Scientist: The target is an NBR1-Ig-like domain-containing protein from Thermomonosporaceae, possibly just one domain of it.

Its sequence: MRASNPPAAPPRHRGDAATFIADITLPDCTRVGTGKTVTKVWRLKNSGKVPWEGYSLRRIDVPQRADQCQTISDVPIDDTRPGKMVDIRTDITTPRKPGLCYVRFKMVDASGKVAFPGSRPVNFQIIVQ

The starting nanobody: QVQLVESVGGLVQPGDSLRLSCAASGPGYGLYDIAWFRQVPGKEREFVSHIDQARDTDYADSVEGRFTISRDSAKRTVYLQMNTLAPEDTAAYYCAAIKGKGARISDPAEYESWGQGTLVTVSS

Where is the site?

Colleague: It spans several target strands and loops. The binder's CDR2 meets target Y102 and R104, while CDR1 and CDR3 converge on target R120. Numbering is sequential along each chain, with no antibody scheme. Every structure and binding outcome here is computed, not measured.

Scientist: Is binding better after the replacement D52Y in CDR2, or not?

Colleague: Not better; it is predicted to be about unchanged. The mutant trades a salt bridge with target R104 for packing against target P121, and binder I105 gains contact with target R120. These may offset each other. The parent sequence keeps D52.

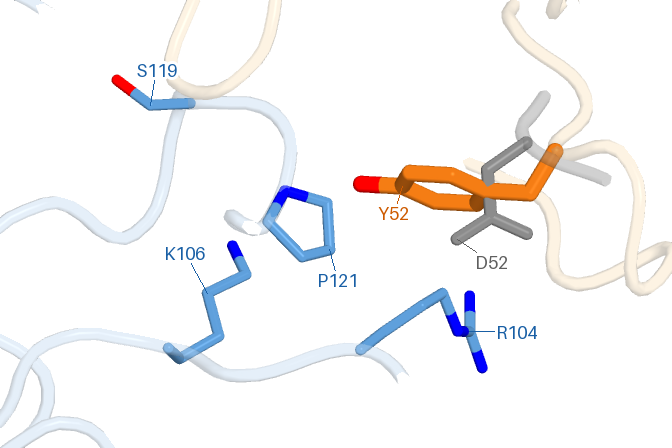
D52Y, with the old side chain gray, the new one orange, and target R104, K106, S119 and P121 blue. The close-ups each come from a single predicted structure, whose polar contacts are dashed; some don't hold up in repeat predictions, and the text doesn't count them.

Scientist: Does the CDR3 mutant with K99R and A103D retain, exceed or fall short of the parent sequence's binding?

Colleague: It falls short in the prediction and is dropped. Both positions keep their backbone hydrogen bonds to target R120, so the contacts don't explain the loss.

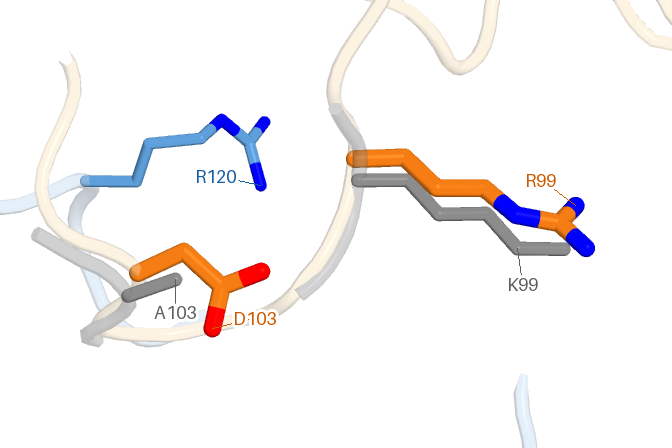
K99R and A103D beside target R120.

Scientist: What would you expect from D52Q and A54Y in CDR2, with I105T and S106I in CDR3?

Colleague: Expect much weaker binding, with no reliable placement on the target. In the parent sequence, D52 pairs with target R104, which A54 grazes, while I105 bonds to target G118 through the backbone and S106 rests on target P7. No single replacement can be blamed.

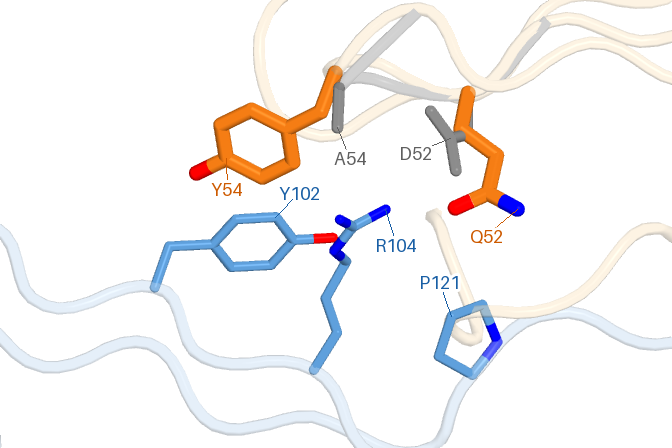
A54Y and D52Q laid onto the parent sequence's pose, with target Y102, R104 and P121.

Scientist: Would Q53F in CDR2 tighten or loosen the grip?

Colleague: Neither, by prediction, so Q53 stays. Phenylalanine loses glutamine's hydrogen bond to target Y102 but still lies against the ring, suggesting that the bond is dispensable.

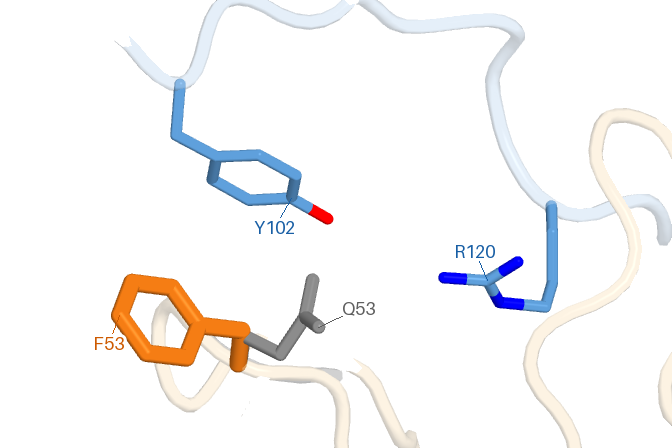
Q53F with target Y102 and R120.

Scientist: Is binding better after A54E in CDR2 and G100N in CDR3?

Colleague: Better, yes, as modelled, and both enter the parent sequence. Glutamate packs against target R104, which alanine hardly reaches, and its charge plausibly suits that arginine. N100 keeps glycine's backbone hydrogen bond to target R120. Either replacement could be responsible.

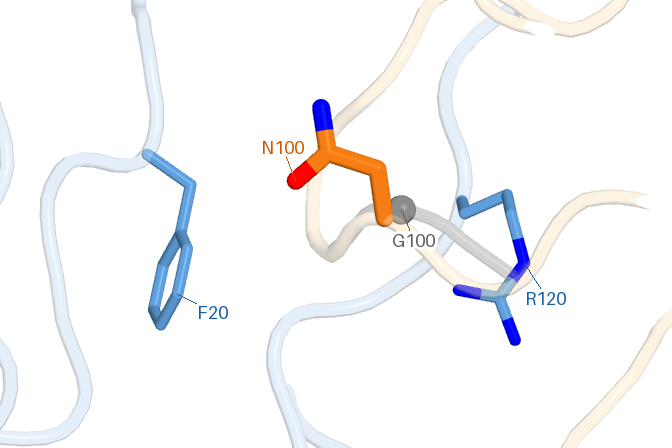
G100N with target F20 and R120.

Scientist: Take L31A, D52R, I105V and S106T, across all three CDRs. Does that mutant match, exceed or fall short of the parent sequence?

Colleague: Its predicted binding falls far short, and no dependable pose emerges. D52R puts a positive charge where aspartate pairs with target R104, so repulsion is plausible. But L31's light contacts, I105 beside target G118, and S106's hold on target P7 and A8 may also be disturbed.

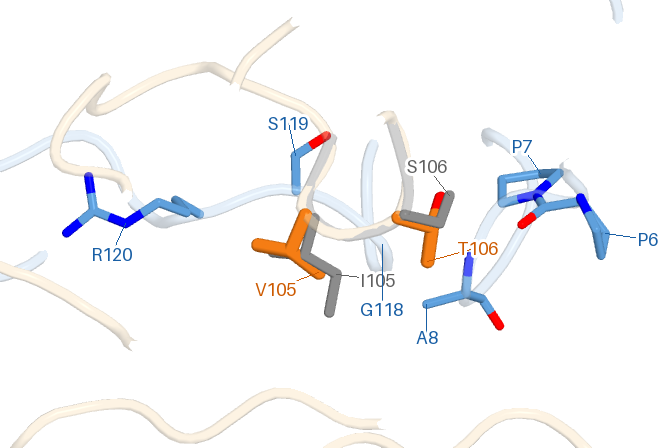
I105V and S106T overlaid on the parent sequence's pose, near target P7, A8 and G118.

Scientist: What should I expect from I98W and R104N in the binder's CDR3?

Colleague: Expect far weaker binding; the model cannot place this mutant with confidence. I98 sits against target R120, where tryptophan may be too bulky. Binder R104 only brushes target G118 and S119, though it might support the loop's shape.

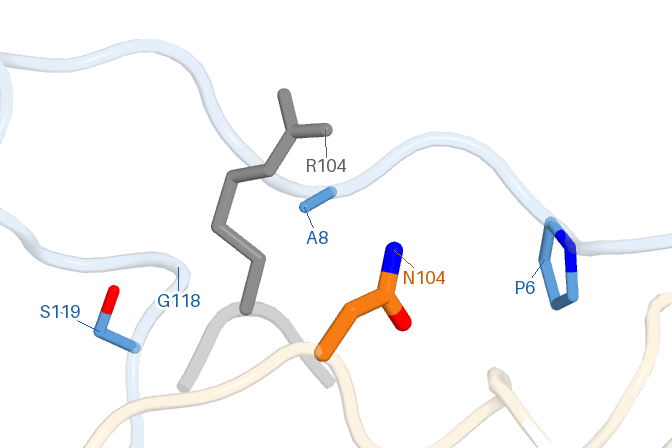
Binder R104N with target P6, A8, G118 and S119.

Scientist: Would D33Y in CDR1, with I105V, S106T and D107G in CDR3, tighten or loosen the grip?

Colleague: Loosen it greatly, the prediction says, leaving the pose uncertain. Tyrosine cannot reproduce D33's salt bridge to target R120. D107 has no lasting target contact, but I105V and S106T also appear in an earlier poor mutant, so the cause stays open.

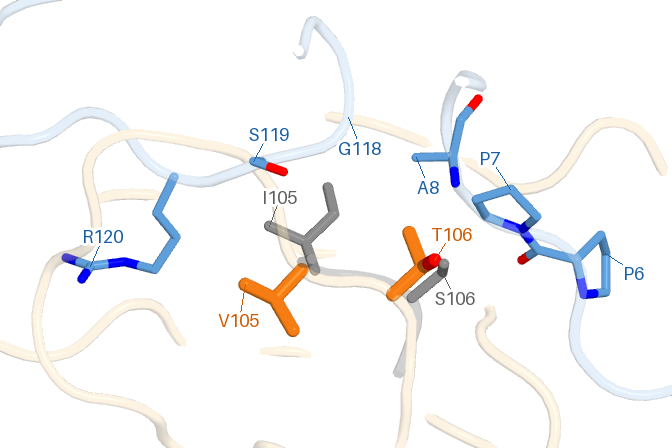
I105V and S106T superimposed on the parent sequence's pose, with target P7, A8, G118 and R120.

Scientist: Is binding better after G102L in CDR3, or not?

Colleague: Better, yes, in the prediction, and L102 joins the parent sequence. The backbone hydrogen bonds to target S119 and R120 persist, and leucine adds packing against target A18, F20, L44 and V122. The gain probably comes from covering a hydrophobic patch that glycine has no side chain to reach.

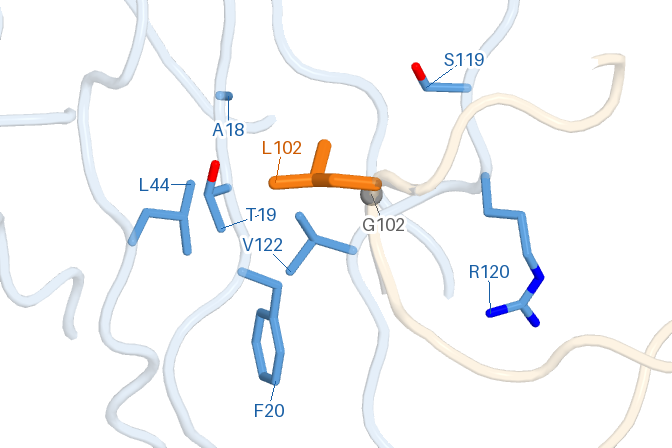
G102L among target A18, F20, L44, S119, R120 and V122.

Scientist: Does G30S in CDR1 retain, exceed or fall short of that binding?

Colleague: It retains it, as computed. Serine turns a glancing contact with target Q125 into a hydrogen bond, perhaps worth little more than the bonds to water it displaces. G30 stays.

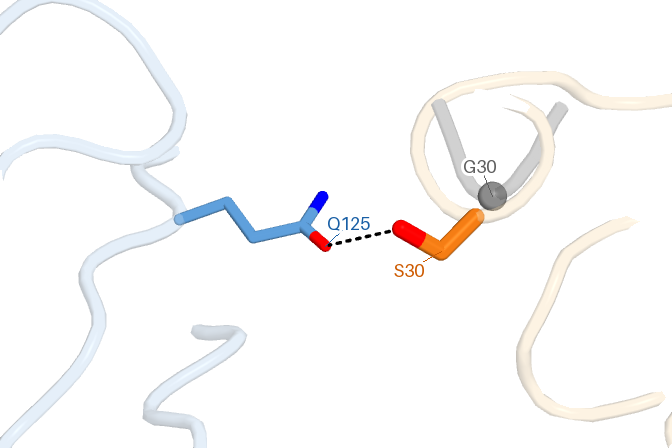
G30S beside target Q125.

Scientist: What would you expect if Q53M were applied?

Colleague: Expect roughly unchanged binding, so it isn't kept. Like phenylalanine, methionine preserves the packing against target Y102 without the hydrogen bond. This position seems to tolerate varied side chains.

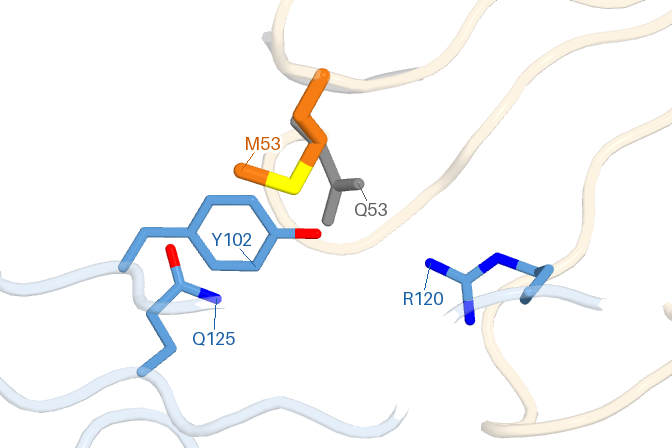
Q53M with target Y102, R120 and Q125.

Scientist: Would D33R with E54Y tighten or loosen the grip?

Colleague: Loosen it sharply, by prediction, with no trustworthy pose. D33R replaces the salt bridge to target R120 with a like charge, a likely penalty. E54 lies against target Y102 and R104, where tyrosine might also fit badly.

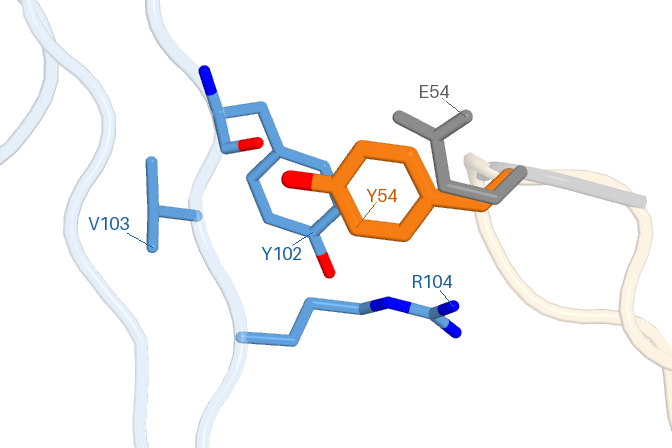
E54Y laid onto the parent sequence's pose, with target Y102, V103 and R104.

Scientist: Is binding better after D33F in CDR1 and K101L in CDR3?

Colleague: No, it is predicted to be far worse. F33 contacts target R120 and P121 but forfeits the salt bridge. L101 touches target F20 and V122, yet loses lysine's salt bridges to target D23 and D28 and its hydrogen bond to the target N123 backbone. Packing apparently cannot replace those charge pairs, even with binder I105 now against target S119, although the two replacements' effects can't be separated.

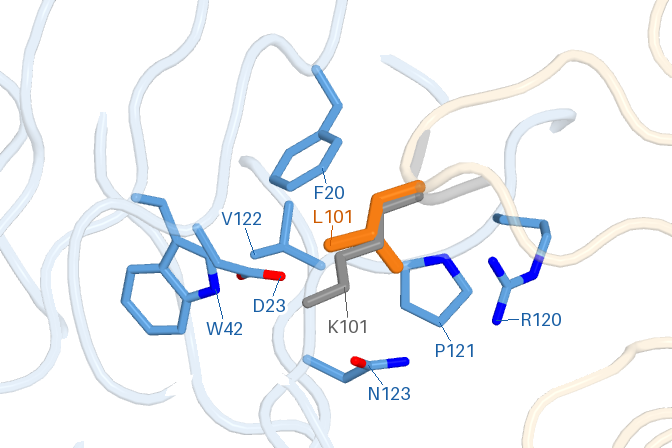
K101L with target F20, D23, V122 and N123.

Scientist: Does the mutant with Q53I, E54A, I105R and E112D retain, exceed or fall short of the parent sequence's binding?

Colleague: It exceeds it in the model, and all four are carried forward. In CDR3, R105 keeps isoleucine's contact with target P7 and backbone bond to target G118. It adds hydrogen bonds to the backbone of target N5, P117 and G118 and packs along target G118 to R120, despite the positive target K106 nearby. I53 and A54 rest on target Y102, giving up a hydrogen bond and the target R104 contact respectively, while position 112 still makes no steady contact. R105 is a plausible contributor, but no mutant isolates it.

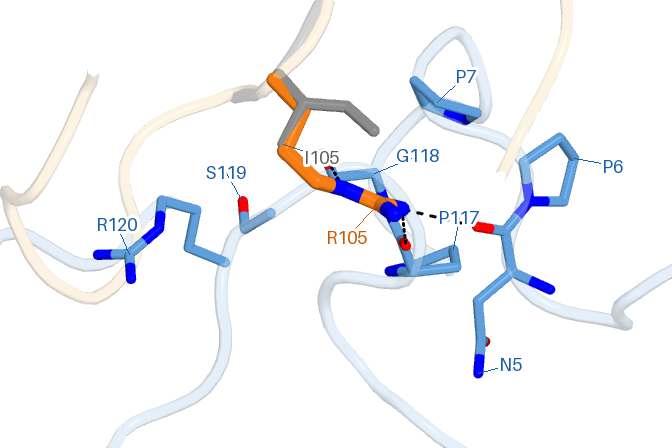
I105R with target N5, P7 and P117 through R120.

Scientist: What would you expect from D58I in CDR2 and A103Y in CDR3?

Colleague: Expect much weaker binding, so neither is kept. Position 58 still meets target P7. Y103 keeps its backbone bond to target R120 and now leans on that residue, and binder K101 gains a backbone bond to target V122. However, binder I98, K99 and N100 all lose their contacts with target R120, suggesting that tyrosine disturbs how the loop holds it.

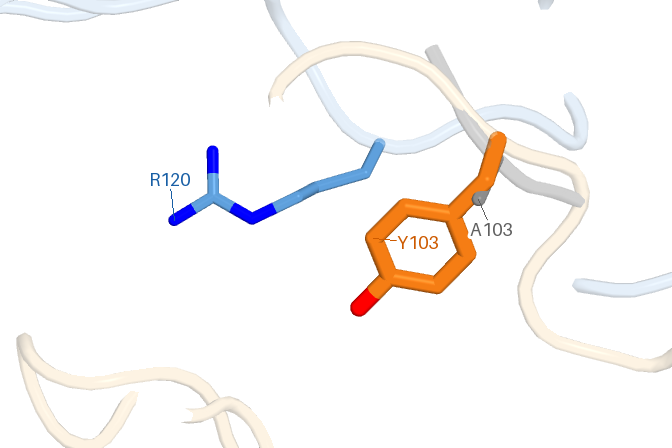
A103Y beside target R120.

Scientist: Which design is best overall?

Colleague: The one carrying Q53I, G100N, G102L, I105R and E112D, with position 54 back to alanine. Its predicted binding is far better than the starting nanobody's, and its interface is modelled with confidence.

Its sequence: QVQLVESVGGLVQPGDSLRLSCAASGPGYGLYDIAWFRQVPGKEREFVSHIDIARDTDYADSVEGRFTISRDSAKRTVYLQMNTLAPEDTAAYYCAAIKNKLARRSDPAEYDSWGQGTLVTVSS

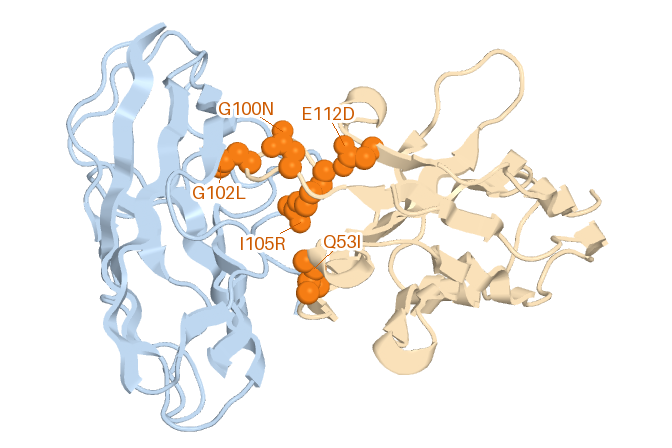
The final complex, with the target pale blue, the binder pale orange and side chains that differ from the start as orange spheres.

Scientist: So what does this target want from a binder?

Colleague: The predictions favor complementary charges: binder D33 against target R120, binder K101 against target D23 and D28, and binder D52 and D56 against target R104, although tyrosine is tolerated at 52. They favor a CDR3 backbone that hydrogen-bonds to target R120, with I98 alongside, and a hydrophobic leucine at binder 102 covering the patch around target F20. Arginine at binder 105 appears to suit the target's loop backbone, while binder 53 accepts several side chains that lie against target Y102.

The cautions come from combined replacements, so they are less certain. The predictions disfavor removing the charges at binder 33 and 101, placing arginine at 33 or 52, and enlarging I98 or A103 beside target R120.